The surface this antibody Fv covers on its target, a phage DNA packaging protein, is mostly helical. Charged side chains run across its middle, with a leucine-rich patch on one side and small hydrophobic residues near the N-terminus on the other.

The target sequence is MSMAVTGLITLEEAKAYLRIDGNEEDDLIARLIASSERLCLDTLRKEEPEETAAFKMAVLFSVAYLYEHREDADYHNLLLTLRSLLFGERKEAF

The starting Fv is VH: EVQLQQSGAELVKPGASVKLSCKASGYTFTYYEMHWVKQRPGRGLEWIGRIDPEFGGIKYNLKFKSKATLTVDKPSSTAYMQLSSLTSEDSAVYYCARGDYNPEISFDYWGQGTTLTVSS VL: QAVVTQESALTTSPGETVTLTCRSSTGAITTYHFVNWVQEKPRHLFTGLIGGTSNRLPGVPARFSGSLIGNKAALTITGAQTEDEAIYFCALTIVTSYVFGGGTKLTVL

Computed backbone of the complex, before any changes:
């Protein structure tokens, strides 16, 4: 499996999480991985992915959310959720 | 309806600083990112950076990290870019451009541009 | 740093189909990338056309479409019109940042 743009979540990992067996949606899922990794990196205010369980779980959560809500996604609430997932054990500076 | 109104042309001396503004209207300011882009004649477009007015994220093109400072004022729906230590290489037209929080979509609406001339 | 390359100029005629391309020095443009296409008309009039490689933005005429062709991103104008004479830029997402191509001047004669 070639690595995604950031390299931490593979297409196969995302498909397993979504319980998808076929390849018909590979392009869609690849875009959702790229979008979700970007959103998580932006939330962390980082330029490179983290090799942490929290980061991977947040990315997978976002992929699943966007997969389910492609046409009606609420990105504002998604970002709030990602902040909770990524900072749940860390103090906020503000 | 979506409009990005940029501040007027600037003529400044080398070594000075300038703060350019971009006032947004026709949409919810905190639901979109704001990008800044530089255009010099014959040199195409250079992405300077983006700022997230709701969640505070800022990303700079490394080339501009020590040159540009991006800020927002949420109550006035205005984005700002300060350029410091100006040289003739900073003479250009500068644009603000909107990006969606959906990261697939950027540069959908643009300001009219602000011309900056740095002249001794 | 990645270099994004576009044709410097293309000429077409009203009613013809023309395809502009966008390639990256770092490798193939894939479904893991986002490509945005922007139109510049005289007096610095910039308008977004395509986001997410293939998504036509609101208000953009249906004759504009975006796609991947081989290792490149492409903007296709099906049935070019004289008002489509403009400079077209692609912007490629590099993780959390962006790189613009040099722009393609499209002439419609």
């Amino acid at each position: 499996m070639s690595m995604a743009v950031t390299g931490l979540i593979t297409l196969e990992e995302a498909k397993a999480y979504l319980r998808i067996d076929g390849n018909e949606e590979d392009d869609l899922i690849a875009r959702l991985i790229a979008s979700s990794e970007r959103l998580c990196l932006d939330t962390l205010r980082k330029e490179e992915p983290e090799e942490t369980a929290a980061f991977k779980m947040a990315v997978l959560f976002s992929v699943a959310y966007l997969y389910e809500h492609r046409e009606d996604a609420d990105y504002h609430n998604l970002l709030l959720t990602l902040r909770s997932l990524l900072f749940g054990e860390r103090k906020e500076a503000f | 309806e979506v409009q990005l109104q940029q501040s007027g042309a600037e003529l400044v001396k080398p070594g000075a600083s300038v703060k350019l503004s971009c006032k947004a209207s026709g949409y919810t300011f905190t639901y979109y990112e704001m990008h800044w882009v530089k255009q010099r004649p014959g040199r195409g477009l250079e992405w300077i950076g983006r700022i997230d007015p709701e969640f505070g994220g800022i990303k700079y093109n490394l080339k501009f990290k020590s040159k540009a400072t991006l800020t927002v004022d949420k109550p006035s729906s205005t984005a700002y870019m300060q350029l410091s230590s100006l040289t003739s290489e900073d003479s250009a037209v500068y644009y603000c451009a909107r990006g969606d929080y959906n990261p697939e979509i950027s540069f959908d609406y643009w300001g009219q541009g602000t011309t900056l001339t740095v002249s001794s | 740093q990645a270099v994004v390359t576009q044709e410097s100029a293309l000429t077409t005629s009203p009613g013809e189909t023309v395809t502009l391309t966008c390639r990256s020095s770092t490798g193939a443009i894939t479904t893991y990338h986002f490509v945005n296409w922007v139109q510049e008309k005289p007096r610095h009039l910039f308008t977004g056309l395509i986001g997410g490689t293939s998504n036509r933005l609101p208000g953009v005429p249906a004759r504009f479409s975006g796609s991947l062709i081989g290792n490149k991103a492409a903007l296709t104008i099906t049935g070019a019109q004289t008002e489509d004479e403009a400079i077209y830029f692609c912007a490629l997402t590099i993780v959390t940042s962006y790189v613009f191509g040099g722009g393609t001047k499209l002439t419609v004669l």

Numbering is sequential along each chain. All structures and binding outcomes here are computed predictions, not measurements.

At the start, heavy-chain E33, R50, K59 and E104 form salt bridges with target R38, D42, E47 and R31, respectively. Heavy-chain F55 lies against target H76, L79, L80 and R83, while light-chain Y32 covers target A4, A30 and I33. Each mutant is built on the working design, the best one so far.

The predicted effect of heavy-chain R50K+Y101S+N102Y on binding is strongly negative. R50 in CDR-H2 had paired with target D42, while Y101 and N102 in CDR-H3 rested on target L79 and Y75. The mutant cannot be placed reliably. Lysine keeps the charge with less reach, serine removes a ring and tyrosine adds bulk, so any of the three could be responsible.

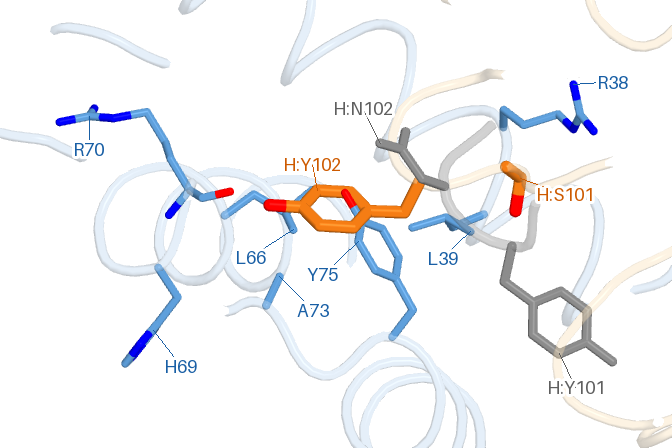
Heavy-chain N102Y and Y101S overlaid on the earlier pose near target L39, R70 and Y75, with old side chains gray, new ones orange and target residues blue. These views use one predicted model apiece and draw its polar contacts as dashes; the description keeps to bonds found in a majority of the models.

Swap in heavy-chain R50T + light-chain Y32W and the Fv ends up a much weaker predicted binder. No dependable pose emerges. Threonine cannot replace the salt bridge to target D42, and tryptophan may be too large for the spot that the CDR-L1 tyrosine occupies on target A4, A30 and I33.

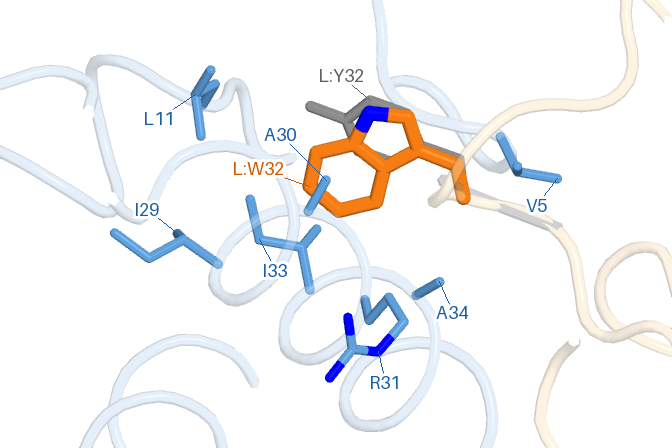
Light-chain Y32W overlaid on the earlier pose near target V5, A30 and I33.

Light-chain T31I+T93L, modelled against the target, gives a gain in affinity. In CDR-L1, I31 keeps the contact with target D27 and adds a backbone hydrogen bond to target R31, which light-chain H33 and F34 now also engage. In CDR-L3, T93 only grazed target R38, and L93 has no lasting contact. The closer fit around target R31 plausibly outweighs some lost packing by heavy-chain P103 and light-chain Y32. Both mutations are carried forward.

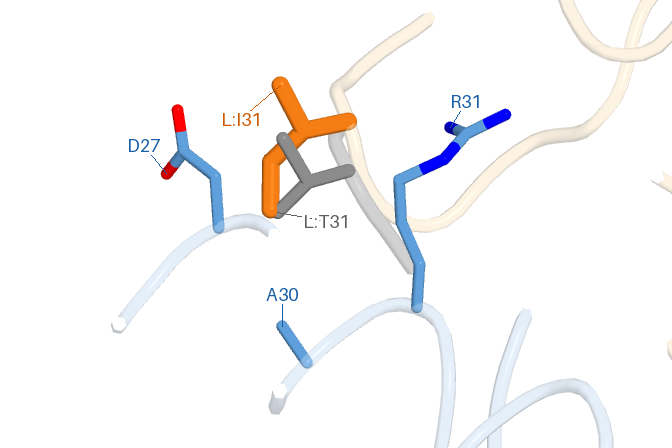
Light-chain T31I beside target D27, A30 and R31.

After heavy-chain E54M + light-chain F34L+G52S, predicted binding moves downward from the working design. The Fv adopts a different pose. Heavy-chain E54 had hydrogen-bonded to target H76, whereas the nonpolar methionine lies against target L28 and R70. Light-chain position 34 leaves target R31 and A34, and position 52 loses its backbone hydrogen bond to R31. With the whole interface shifted, the individual effects cannot be separated.

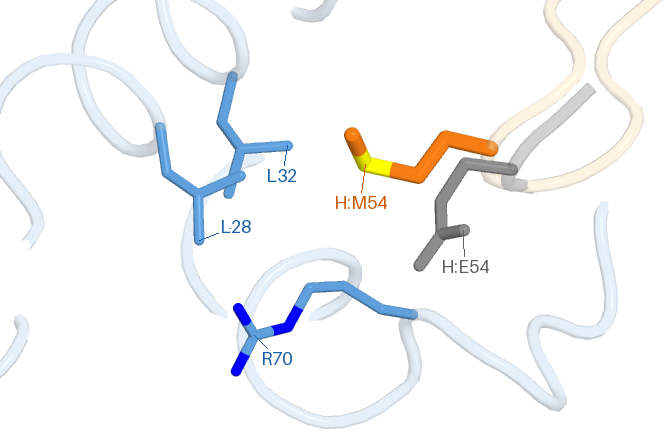
Heavy-chain E54M near target L28, L32 and R70, with the old binder overlaid on the new pose.

The mutant with heavy-chain F55W+D100Q + light-chain I94W is predicted to be affinity-lowering. Heavy-chain F55 spanned target L79, L80 and R83, but tryptophan keeps only L80, suggesting that the larger ring fits this patch less well. The other two positions lose what were only marginal contacts, and backbone hydrogen bonds from heavy-chain G56 and light-chain I31 also disappear.

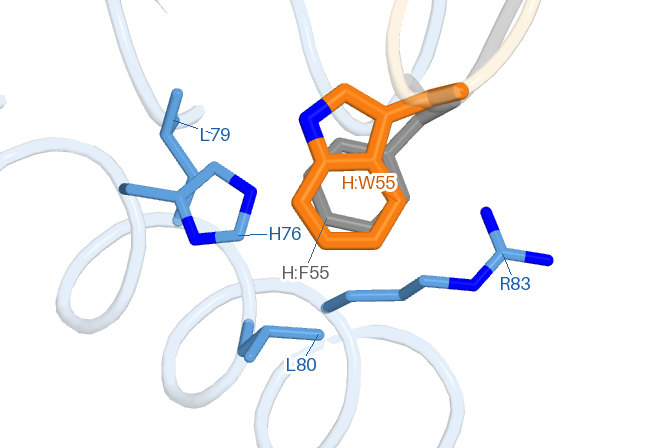
Heavy-chain F55W with target H76, L79, L80 and R83.

Between the working design and heavy-chain E104F + light-chain Y32N, the better predicted binder is the working design, by far. The mutant has no trustworthy pose. Phenylalanine removes the charge that paired with target R31, and the small, polar asparagine is probably a poor substitute for a ring lying on target V5 and A30.

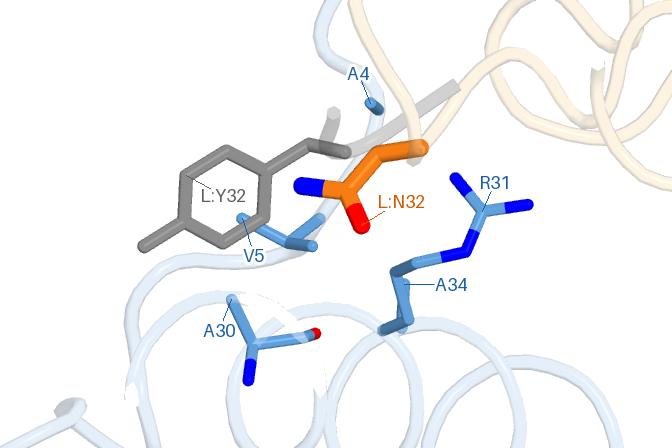
Light-chain Y32N overlaid on the earlier pose near target V5, A30 and A34.

The computed effect of heavy-chain F55L + light-chain F34Y on binding is strongly negative. The heavy-chain ring had covered target L79, L80 and R83, and the light-chain ring target R31 and A34. Leucine offers less surface, and tyrosine brings a hydroxyl that needs room and a partner. Without a reliable pose, this mutant alone cannot tell us which matters.

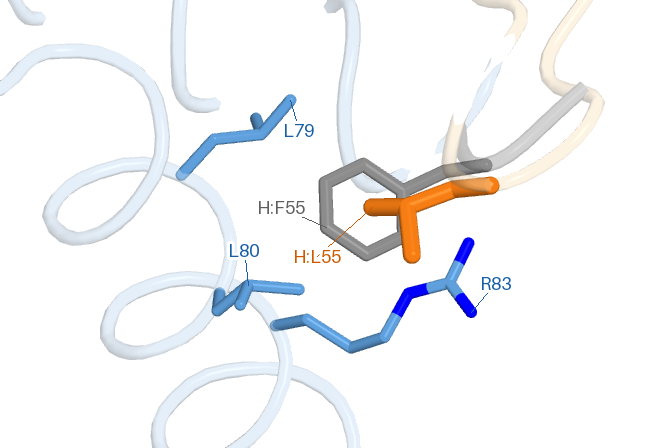
Heavy-chain F55L with target L79, L80 and R83.

Swap in heavy-chain F55L + light-chain F34L+Y98H and the Fv ends up a stronger predicted binder. Heavy-chain L55 retains target L79 and R83. Light-chain L34 keeps target R31 and A34 and adds S35, while light-chain H98 brushes target R38, where the tyrosine no longer had a steady contact. Heavy-chain P103 also regains target R38 and L39.

Since F55L is tolerated here, light-chain F34Y becomes the likelier cause of the previous loss. F34L has also appeared in a weaker mutant, so the credit belongs to the combination, and all three mutations join the working design.

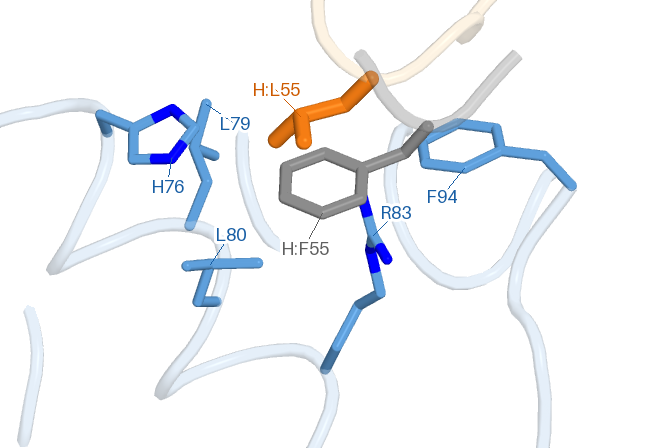
Heavy-chain F55L with target H76, L79, L80, R83 and F94.

With heavy-chain R50F+P103M, modelled binding moves sharply downward. No pose can be assigned with confidence. Phenylalanine cannot pair with target D42 as the arginine did. The proline had sat against target S35, R38 and L39, and a flexible methionine may loosen CDR-H3 as well as disturb that fit.

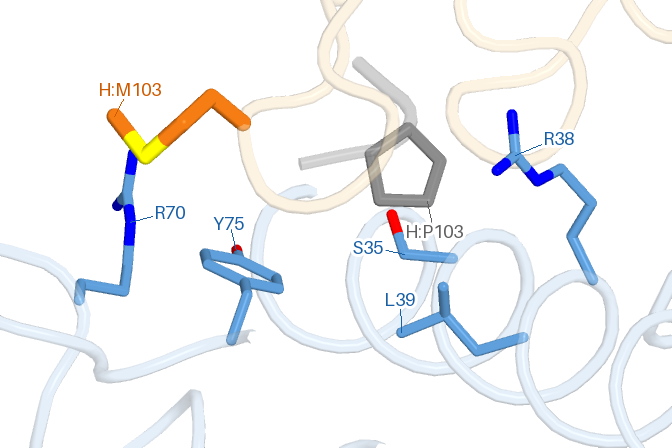
Heavy-chain P103M overlaid on the earlier pose near target S35, R38 and L39.

The combination heavy-chain G56L+Y101F + light-chain T96S is computed to lower affinity. Heavy-chain L56 reaches target D42 and L79, where glycine only skimmed R45, and heavy-chain F101 adds target L79 to the existing Y75 contact. Light-chain S96, lacking threonine's methyl group, loses target R38 and L41. That loss, or the cost of replacing a flexible loop glycine, may outweigh the new packing.

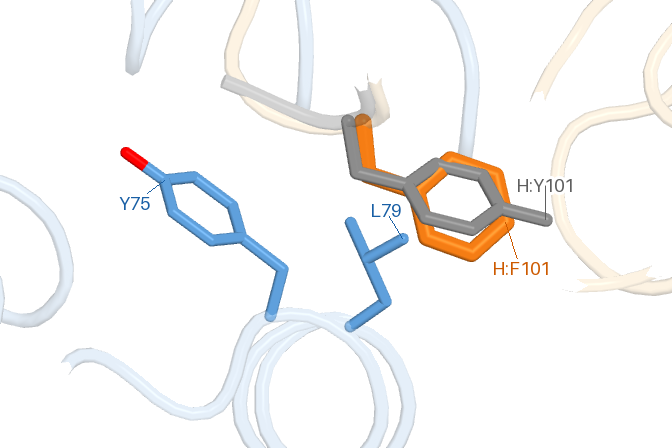
Heavy-chain Y101F with target Y75 and L79.

Of the working design and light-chain G52Y+V95K, the working design is expected to bind far better. The mutant's placement is uncertain. G52 in CDR-L2 sat at the edge of target R31, where a tyrosine may not fit, and lysine puts a long, charged side chain where V95 made a hydrophobic contact with target V5.

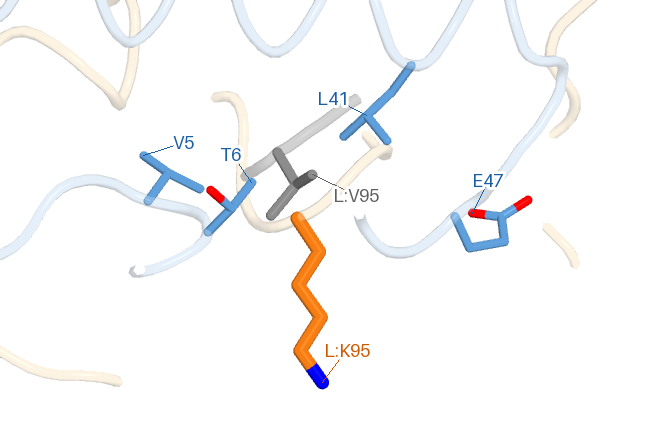
Light-chain V95K overlaid on the earlier pose near target V5, T6, L41 and E47.

The predicted effect of heavy-chain D52S+G57N is positive. D52 only grazed target L79, and S52 has no persistent contact. N57 lightly touches target D42 and T43, as well as the R45 that glycine already approached. Farther off, light-chain T26 picks up target S2. These contacts do little to explain the gain, though removing a negative charge from a loop facing target D42 might help. Both mutations are kept.

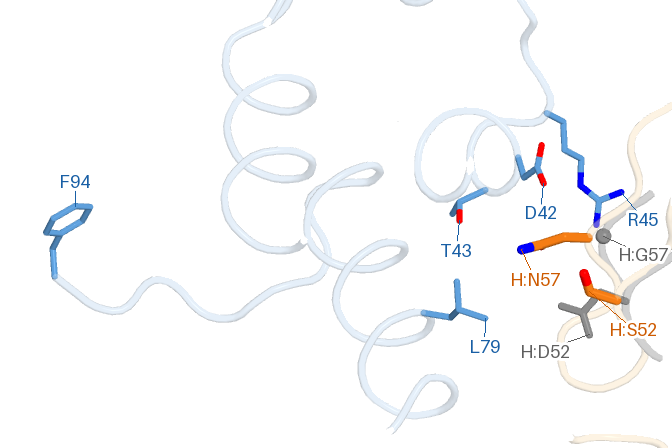
Heavy-chain G57N and D52S with target D42, T43, R45 and L79.

Put in heavy-chain N57S + light-chain T26S+T30I and the Fv comes out a weaker binder in the model. Heavy-chain S57 no longer reaches target T43, light-chain S26 lets go of target S2, and light-chain I30 gains only a glancing contact with target A4. Light-chain Y32, H33 and V95 also lose interactions with target V5 or A4, suggesting a looser hold on the N-terminal segment.

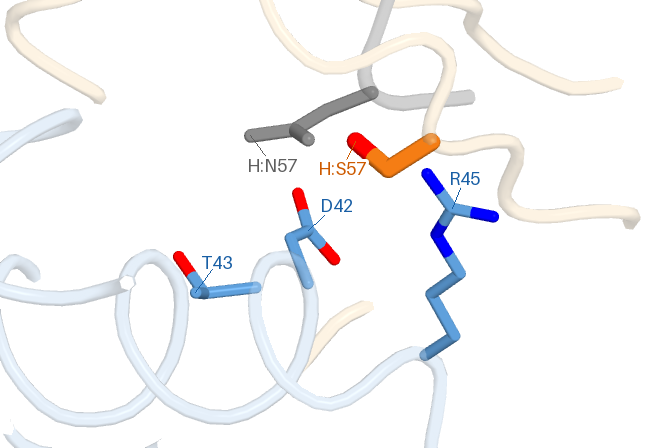
Heavy-chain N57S with target D42, T43 and R45.

After heavy-chain L55V+G56A + light-chain T96I, predicted binding moves downward. The shorter heavy-chain V55 trades target L79 and L80 for R83, and takes over the backbone hydrogen bond to target R45 from position 56. Light-chain I96 keeps target L41 but loses R38, and the salt bridge from heavy-chain K59 to target E47 breaks. Uncovering the leucine patch is one plausible cost among several.

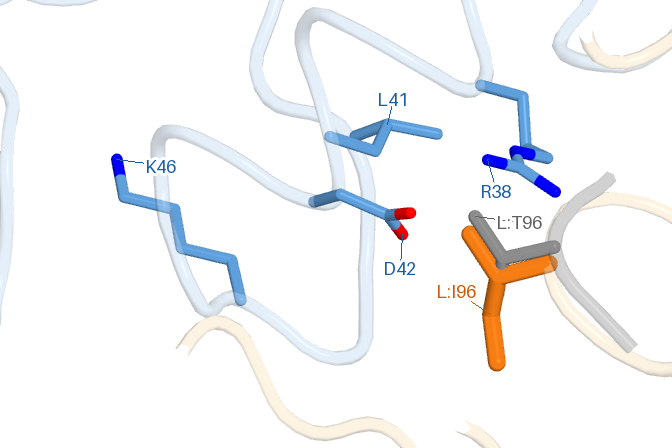
Light-chain T96I with target R38, L41, D42 and K46.

Heavy-chain E33N + light-chain Y32E is predicted to be strongly affinity-lowering. The mutant finds no convincing pose. Asparagine removes the CDR-H1 charge that paired with target R38, while glutamate replaces a ring on target V5, A30 and I33, a nonpolar surface where burying a carboxylate should be costly.

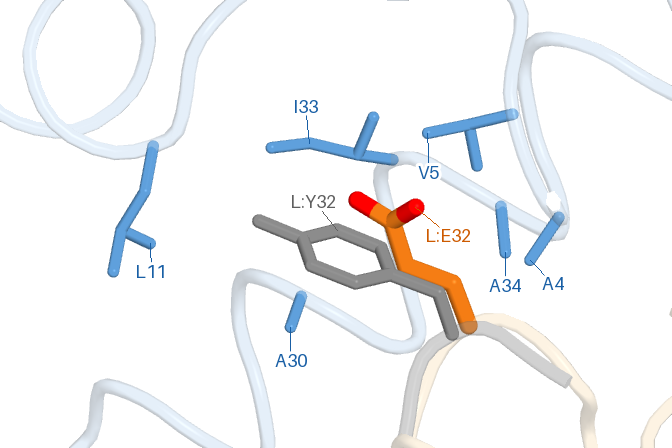
Light-chain Y32E overlaid on the earlier pose near target V5, A30 and I33.

Between the working design and heavy-chain R50L + light-chain V95L, the prediction favors the working design by a wide margin. Heavy-chain L50 loses the salt bridge to target D42 and scarcely reaches R38. Light-chain L95 contacts target A4, E47 and E48, but gives up valine's packing on V5 and its main-chain hydrogen bond with A4. Hydrophobic bulk beside two glutamates is probably poor compensation.

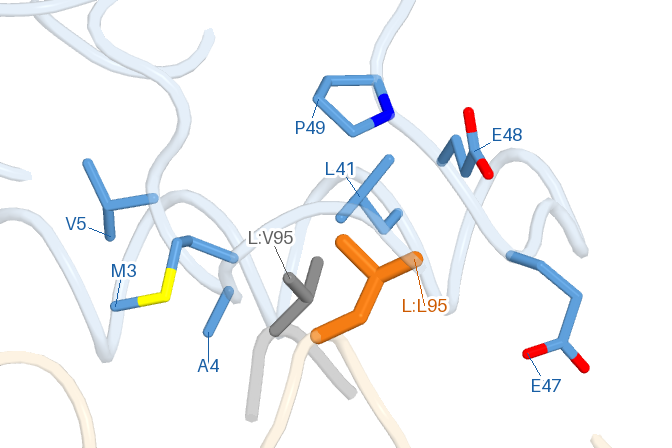
Light-chain V95L with target A4, V5, E47 and E48.

The best design overall therefore carries heavy-chain D52S+F55L+G57N and light-chain T31I+F34L+T93L+Y98H. It is predicted to bind far better than the starting Fv, with a confidently modelled interface.

Its sequence is VH: EVQLQQSGAELVKPGASVKLSCKASGYTFTYYEMHWVKQRPGRGLEWIGRISPELGNIKYNLKFKSKATLTVDKPSSTAYMQLSSLTSEDSAVYYCARGDYNPEISFDYWGQGTTLTVSS VL: QAVVTQESALTTSPGETVTLTCRSSTGAITIYHLVNWVQEKPRHLFTGLIGGTSNRLPGVPARFSGSLIGNKAALTITGAQTEDEAIYFCALLIVTSHVFGGGTKLTVL

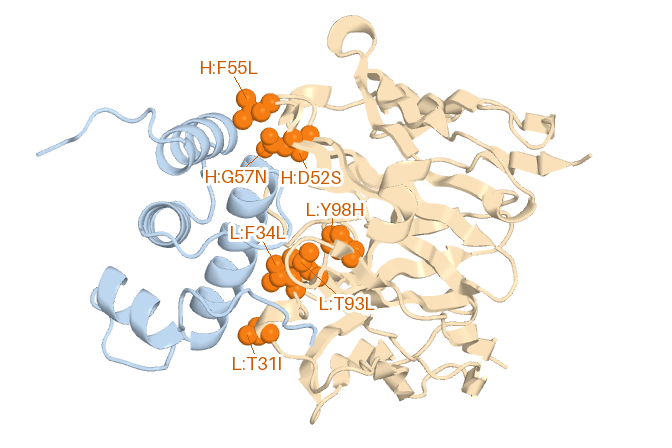
The whole final complex, with the target pale blue, the binder pale orange and side chains that differ from the start as orange spheres.

What the predictions favor on this target is, first, matched charges: heavy-chain R50 against target D42, and heavy-chain E33, E104 and K59 against target R38, R31 and E47. Every mutant replacing heavy-chain R50, even with lysine, fares far worse, as does every mutant replacing light-chain Y32, whose ring covers target V5, A30 and I33. Because mutations always come in groups, these preferences remain inferences.

Around those charges, the predictions favor moderately sized side chains. Heavy-chain L55 suits target L79 and L80, heavy-chain P103 fits against target S35, R38 and L39, and light-chain I31 and L34 flank target R31. Light-chain T26 and V95 hold the target's N-terminal segment, and light-chain T96 spans target R38 and L41. Small, neutral polar residues are favored together at heavy-chain positions 52 and 57. The changes to avoid appear to be breaking the salt bridges, putting charge on the nonpolar patch around target V5, enlarging the rings at heavy-chain 55 or light-chain 32 and 34, and adding side chains at heavy-chain G56 or light-chain G52.